Engineer: What is that methionine near the end of the target's last helix? The target is a helix-turn-helix domain-containing protein from Bacteroidota, possibly just one domain of it, and the binder is a nanobody.

Target: MNVELITRDDLEKFKKELFEEIRKHHPHPRRQEHEPRAWLKSFEVRKLLGISAGTLQNLRVNGTLPFKKIGGLMYYKYEDIQKLMEGGDDGE

Starting nanobody: QVQLQESGGGLVQPGGSLRLSCAASGLTSSHYVWSWYRQAPGKERELVATTFTARPIIQYADSVKGRFTISRDNAKNTVSLQMNSLKPEDTAVYYCNLKFFENGILQDYWGQGTQVTVSS

A model of the two together, with the target as the first chain:
């Protein structure tokens, strides 16, 4: 008759596997750099959306992405980026 | 819980073609921004192509314009990258990326990457 023993290492492995299983259903998916409401600069918007400066300019000109010009620099609201990505109504 | 799986990489001769695919599982939204990125050894990860589900926006890096085509199949939650006229400079690990907002918070998911090697 073979007797199976549980070692301290077996218990540690079980604990780690249990925590990994719990984390598998995590409510916190991976995030990069964006948290709540902030103004973004043009380079941040281009990096976030994977678009060119020309494309971003077109979005400004055609009214699809609202912006604010301060001192010659363009700023964009975080929630307006969300509306852009979701295809929501952008009627002002 | 969102998972992305790339496929279609491999070894090809210069001038050849490959088609990459990325399938997503666990999606809870219908509005996404799909991107392909690539990273060659010793270089930073760079954007290759982007497509939006909610807007008619498609963007290519200048180095791949006219050679690569991004497309998506919303019914299968899949994005693809058709790569034609491949050059040795296209050799890299290619990653798919998916971005969407959930509860006002940007979610940013990456696949594990698939190797593309263009060599004679």
């Amino acid at each position: 008759m073979n007797v199976e023993l549980i070692t301290r290492d077996d218990l540690e492995k079980f604990k780690k596997e249990l925590f990994e299983e719990i984390r598998k259903h995590h409510p916190h998916p991976r995030r990069q750099e964006h948290e709540p409401r902030a103004w973004l600069k043009s380079f941040e918007v281009r990096k976030l959306l994977g678009i060119s400066a020309g494309t971003l300019q077109n979005l400004r000109v055609n009214g699809t992405l609202p912006f604010k010009k301060i001192g010659g620099l363009m700023y964009y609201k975080y929630e307006d980026i969300q509306k852009l990505m979701e295809g929501g109504d952008d009627g002002e | 819980q969102v998972q992305l799986q790339e496929s279609g990489g491999g070894l090809v001769q210069p001038g050849g073609s490959l088609r990459l695919s990325c399938a997503a599982s666990g999606l809870t939204s219908s509005h996404y921004v799909w991107s392909w990125y690539r990273q060659a050894p010793g270089k930073e990860r760079e954007l290759v192509a982007t497509t939006f589900t909610a807007r008619p926006i498609i963007q290519y890096a200048d180095s791949v314009k006219g050679r690569f085509t991004i497309s998506r199949d919303n019914a299968k939650n899949t994005v693809s990258l058709q790569m034609n006229s491949l050059k040795p400079e296209d050799t890299a690990v290619y990653y798919c990326n998916l971005k969407f907002f959930e509860n006002g918070i940007l979610q940013d998911y990456w696949g594990q990457g698939t190797q593309v090697t263009v060599s004679s």

Analyst: That is target M85, and all three CDR loops initially touch it, through binder V33, F52, F101 and L106. Numbering is sequential along each chain, rather than by an antibody scheme. Every structure here, and every gain, loss or tie, is computed rather than measured. Each variant is compared with its parent, the best design up to that point.

Engineer: Does F52Y, in CDR2, do anything to binding?

Analyst: Yes, it is predicted to weaken it. Binder F52 rests against target L49, I51 and M85. Tyrosine keeps L49 and hydrogen-bonds to its backbone, but loses the other two. A hydroxyl seems a poor fit for this greasy patch.

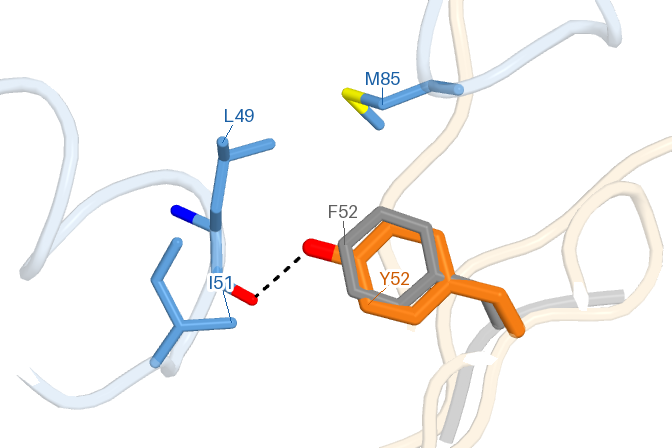
F52Y beside target L49, I51 and M85, with the old side chain gray, the new one orange and target residues blue. These views use one predicted model apiece and draw its polar contacts as dashes; the discussion ignores those that don't recur across predictions.

Engineer: Is D108E, in CDR3, an upgrade?

Analyst: Yes, a predicted upgrade, and it becomes the parent. The aspartate has no stable contact. Glutamate, one carbon longer, touches and hydrogen-bonds to target H34, while its backbone pairs with target Q32. Binder F101 and I105 also gain contacts, so the extra reach may settle the whole loop.

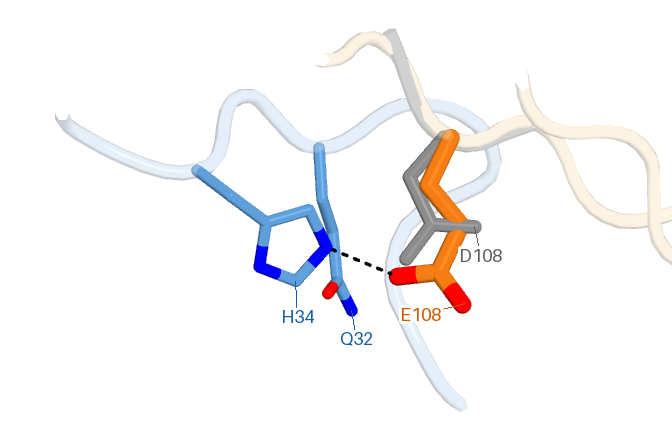
D108E with target Q32 and H34, the old binder overlaid on the new pose.

Engineer: Any binding penalty from F52W with F101L?

Analyst: Yes, a predicted penalty. In CDR2, tryptophan trades target I51 for M85. In CDR3, leucine gives up target Y78 and I81 and picks up E86. Both substitutions reshape the hydrophobic contact, so this variant cannot apportion the blame.

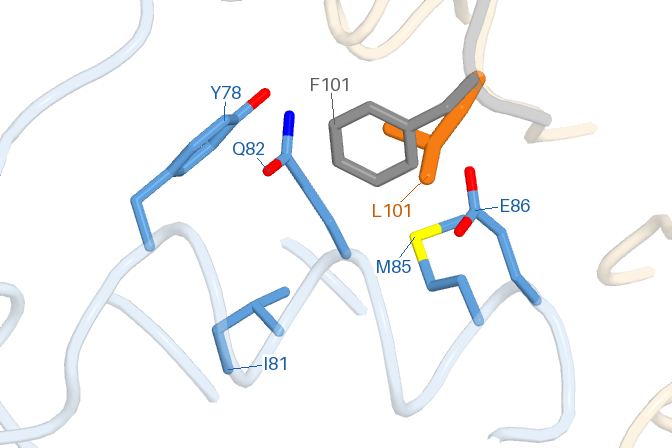
F101L with target Y78, I81, Q82, M85 and E86.

Engineer: Do R55K and G104D together affect binding?

Analyst: Yes, the model has them weakening it. Binder R55, in CDR2, hydrogen-bonds to the backbone of target K83 and L84 at the helix end, and touches T64, L84 and G87. Lysine retains only the L84 contact. In CDR3, D104 adds a hydrogen bond to target Q82. Losing arginine's branched set of donors plausibly outweighs that, though neither substitution is isolated.

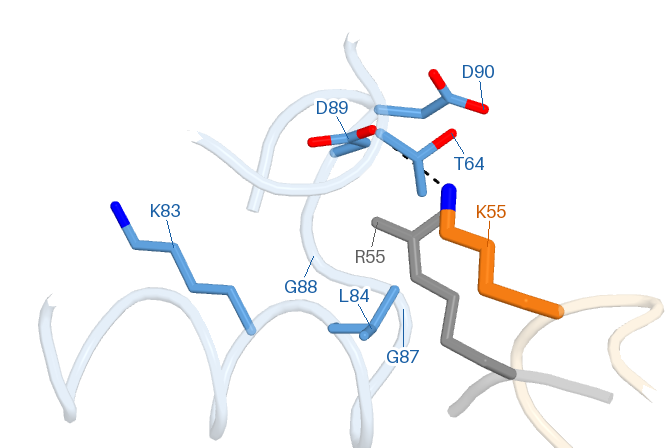
R55K with target T64, K83, L84 and G87.

Engineer: Is Q107N an upgrade?

Analyst: No, a predicted downgrade. Binder Q107, in CDR3, hydrogen-bonds to R31 and E33 on the target's strand. Asparagine offers the same amide but holds neither, presumably because it falls one carbon short.

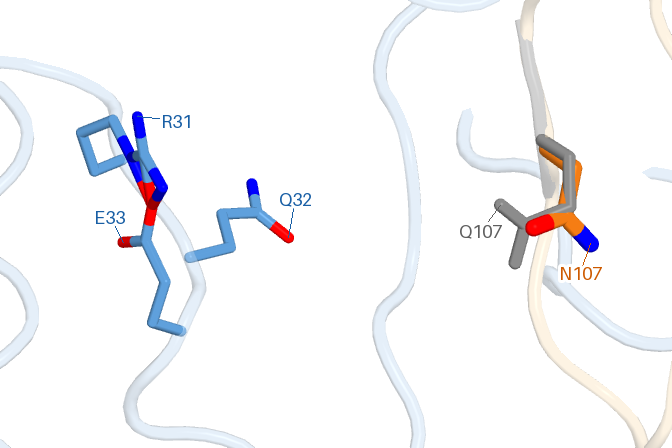
Q107N with target R31, Q32 and E33.

Engineer: Any penalty from H31Y with Q107Y?

Analyst: Yes, a computed penalty. In CDR1, tyrosine touches target E86 just as histidine does. Binder Y107 lies against target R31 and E33 but lacks glutamine's hydrogen bonds. That loss is the likelier cause, since asparagine drops them too.

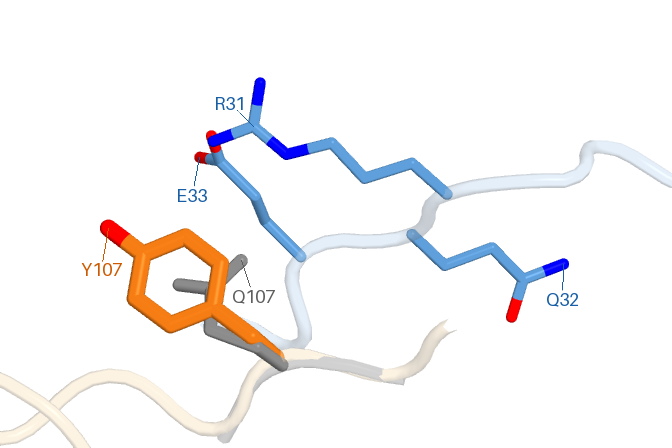
Q107Y with target R31, Q32 and E33.

Engineer: Does F100L do anything at all?

Analyst: Not really, the prediction is neutral. Either side chain at this CDR3 position only grazes target M85. Binder Y109 loses a hydrogen bond to target R31, without evident cost. The parent stays.

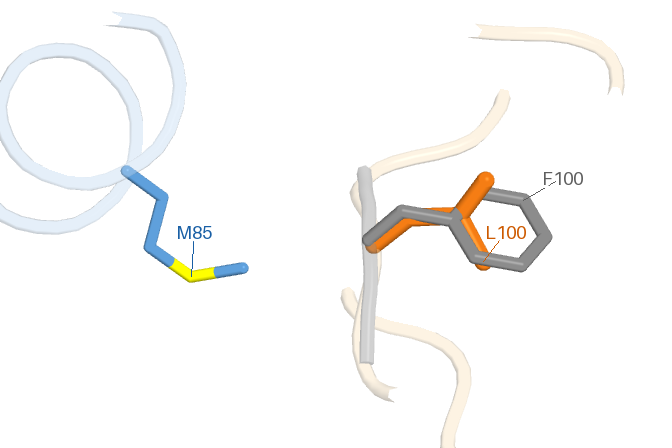
F100L near target M85.

Engineer: Is H31K with Q59E an upgrade?

Analyst: Yes, in the model, and both carry forward. Binder K31 still touches target E86 and adds a hydrogen bond to its backbone. In CDR2, E59 keeps glutamine's contacts, lying against target I51 and S52 and hydrogen-bonding to T55 and to both backbone and side chain of S52. A carboxylate may accept those bonds more strongly, but either substitution could be responsible.

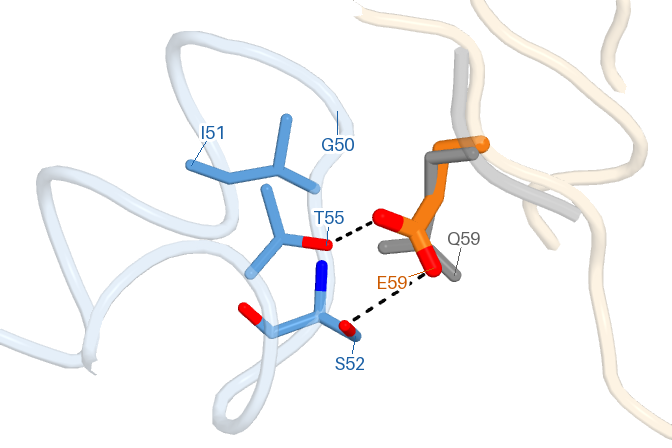
Q59E with target G50, I51, S52 and T55.

Engineer: Any penalty from K31E?

Analyst: None predicted, and no bonus either. Glutamate still touches target E86 but loses the backbone hydrogen bond. Tolerance of a reversed charge suggests that binder position 31 matters little, which points tentatively to Q59E for the previous gain. The parent keeps K31.

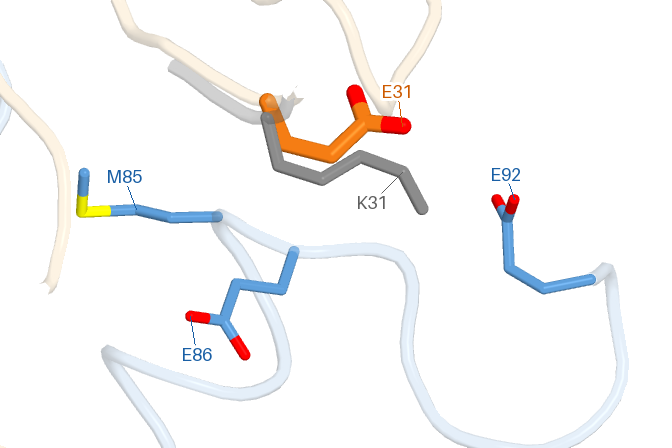
K31E with target M85, E86 and E92.

Engineer: Do Y32V and K99L do anything to binding?

Analyst: Yes, they are predicted to strengthen it, and this is the new parent. Binder position 32, in CDR1, has no lasting contact either way. In CDR3, lysine touches target L48, whereas leucine touches L49. Removing a charge beside two leucines makes chemical sense, but an indirect effect of Y32V remains possible.

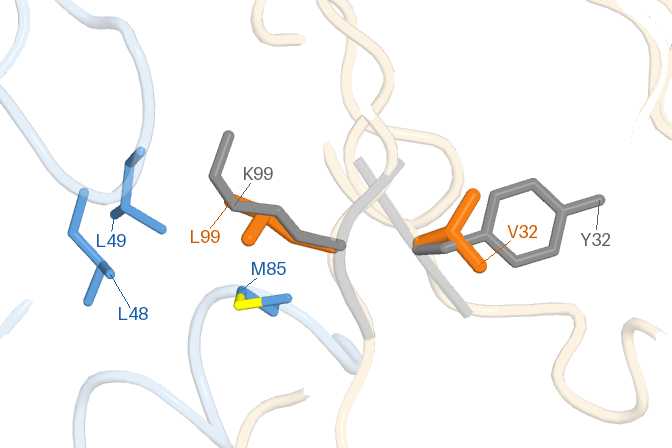
K99L and Y32V with target L48, L49 and M85.

Engineer: Is I57L with E59D an upgrade?

Analyst: No, more of a sidegrade by prediction, so neither is kept. In CDR2, leucine meets target L59 as isoleucine does. Aspartate preserves the hydrogen bonds to target S52 and T55, although it packs less, and binder F52 and R55 shed some contacts. Those bonds may matter more than side-chain length here.

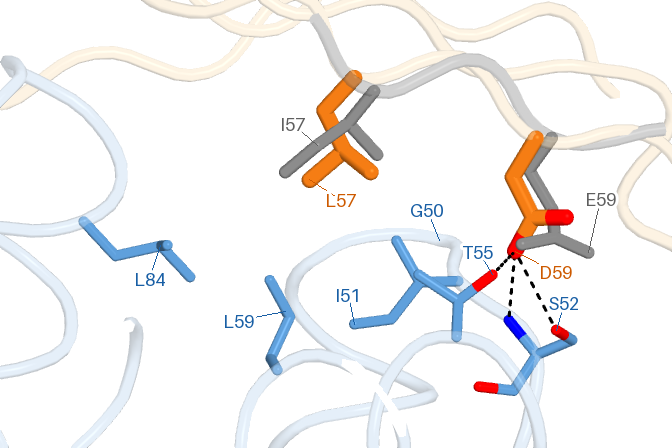
E59D and I57L with target I51, S52, T55 and L59.

Engineer: Any penalty from R55E with E59M?

Analyst: Yes, a large predicted penalty. Binder E55 cannot donate hydrogen bonds to the backbone of target K83 and L84, and its negative charge should suit a helix's C-terminal end poorly. Binder M59 still covers target I51 and S52 but forms no hydrogen bonds. Two polar anchors disappear together, and their shares are unknown.

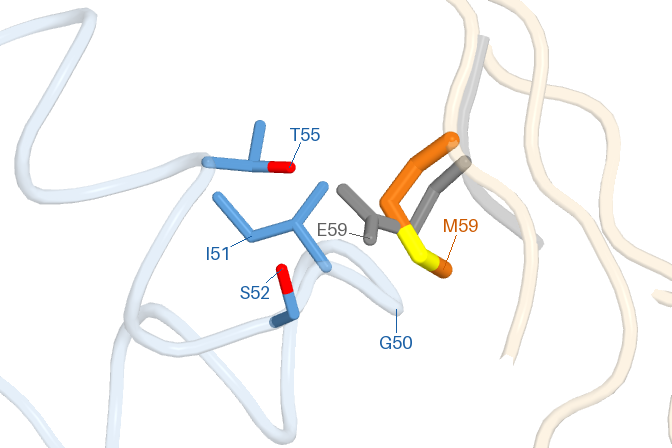
E59M with target G50, I51, S52 and T55.

Engineer: Do E59Y and L106H change binding?

Analyst: Yes, they are expected to weaken it greatly. Tyrosine, like methionine, forfeits the hydrogen bonds to target S52 and T55. In CDR3, binder L106 touches target H34, L48 and M85 and pairs with the H34 backbone. Histidine gains contacts with target Y78 but loses H34 and M85. Either substitution could do substantial damage.

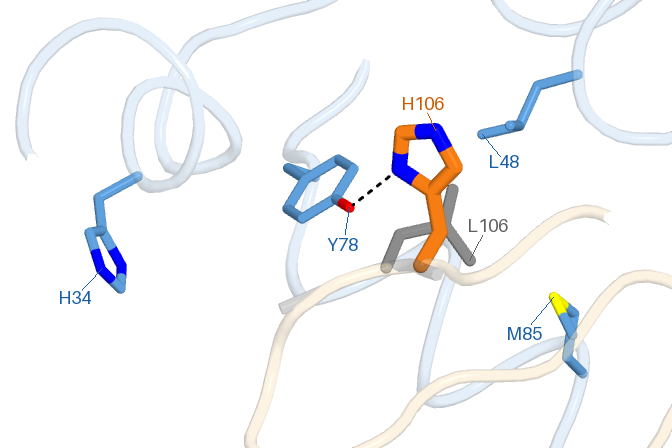
L106H with target H34, L48, Y78 and M85.

Engineer: Is L99I an upgrade?

Analyst: No, a computed sidegrade, so leucine stays. Isoleucine keeps target L49 and adds M85. Either aliphatic shape seems adequate, and an extra contact need not bring a gain.

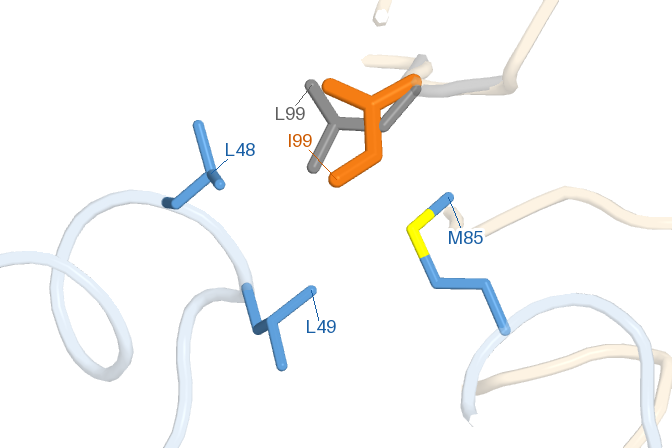
L99I with target L48, L49 and M85.

Engineer: Any penalty from F101L alone?

Analyst: Yes, the model gives a penalty. Phenylalanine spans target Y78, I81, Q82 and M85, while leucine reaches only Q82 and E86. Binder L99 shifts toward target L48 and M85 without making up the difference. This helix face appears to need the broad ring.

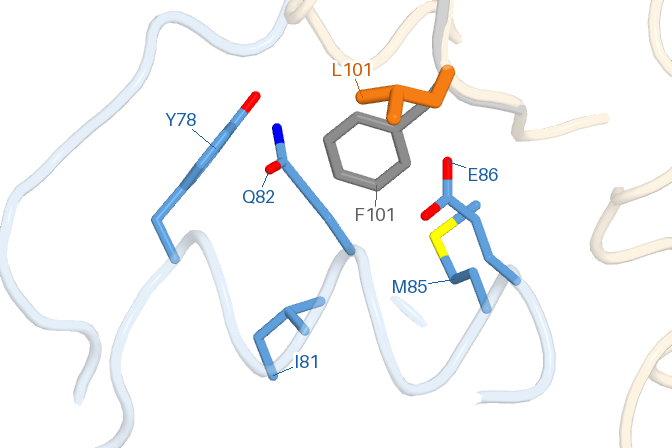
F101L with target Y78, I81, Q82, M85 and E86.

Engineer: Does F52W alone do anything?

Analyst: Yes, predicted binding weakens. Both rings touch target L49, I51, L84 and M85, so those contacts don't explain it. However, binder T50 loses its packing against target G50, and binder R55 its bond to the target's K83 backbone. The bigger ring may displace its neighbors.

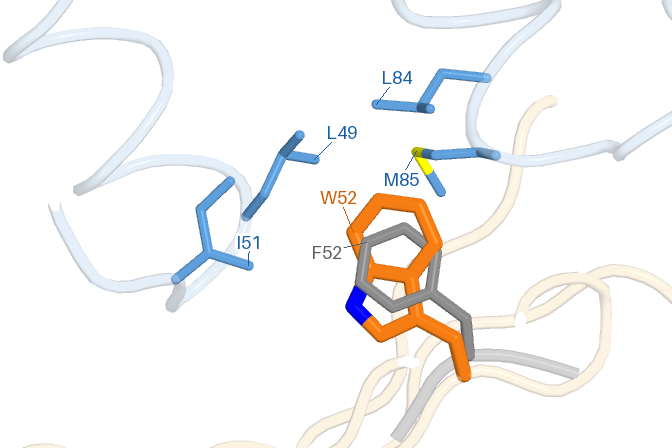
F52W with target L49, I51, L84 and M85.

Engineer: Is L99M with L106Y an upgrade?

Analyst: No, a modelled downgrade. Methionine keeps target L49. Tyrosine hydrogen-bonds to the target's L48 backbone but, like histidine, loses H34 and M85. A new salt bridge between binder R55 and target D90 doesn't rescue the variant. Position 106 is the likelier culprit, though it never changes alone.

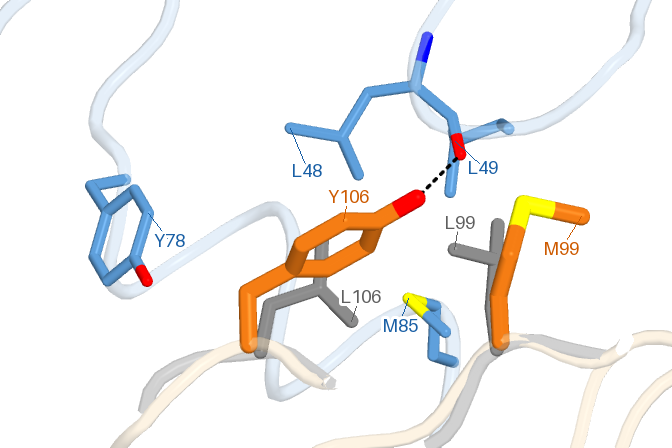
L106Y and L99M with target L48, L49, Y78 and M85, the old binder overlaid on the new pose.

Engineer: Any penalty from S35I?

Analyst: None in the prediction, nor any bonus. At the end of CDR1, serine only brushes target L49, while isoleucine sits against it. Binder F52 and L99 already cover that leucine, which may leave little to gain. Serine stays.

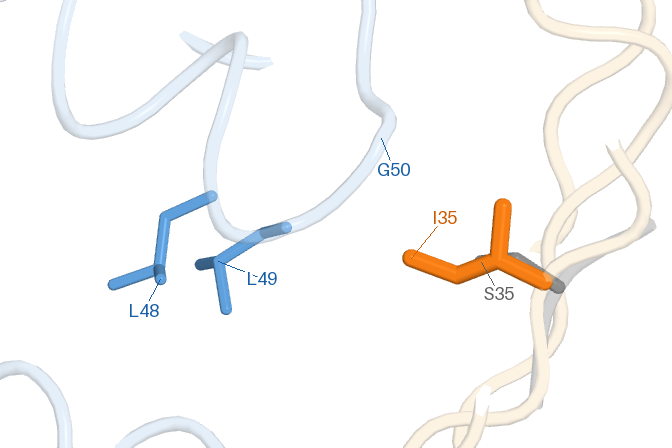
S35I with target L48, L49 and G50.

Engineer: Which design comes out best overall?

Analyst: The one carrying H31K, Y32V, Q59E, K99L and D108E. It is predicted to bind far better than the start, and its modelled interface is confident.

Final nanobody: QVQLQESGGGLVQPGGSLRLSCAASGLTSSKVVWSWYRQAPGKERELVATTFTARPIIEYADSVKGRFTISRDNAKNTVSLQMNSLKPEDTAVYYCNLLFFENGILQEYWGQGTQVTVSS

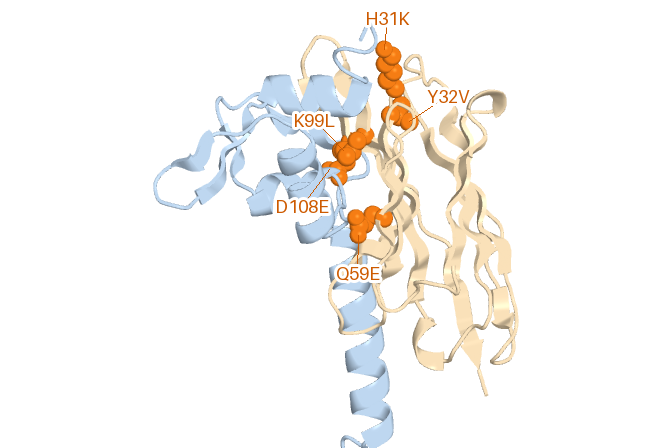
The final complex, with the target pale blue, the binder pale orange and side chains that differ from the start as orange spheres.

Engineer: So what does this target want from a binder?

Analyst: The predictions favor a closely fitted hydrophobic center with polar anchors around it. Phenylalanines at binder 52 and 101 cover the patch around target L49, I81 and M85, supported by leucine at 106 and leucine or isoleucine at 99.

Around that center, they favor arginine at binder 55 for the backbone of target K83 and L84, and a carboxylate at binder 59 for target S52 and T55. Along the target's R31 to H34 strand, binder Q107 and E108 supply hydrogen bonds that their shorter counterparts miss. Binder positions 31, 35 and 100 look more forgiving.

The predictions argue against tyrosine or tryptophan at binder 52, leucine at 101 and asparagine at 107. More tentatively, since these come only in pairs, they also disfavor replacing R55, putting polar rings at 106, or exchanging the hydrogen bonds at 59 and 107 for bulk.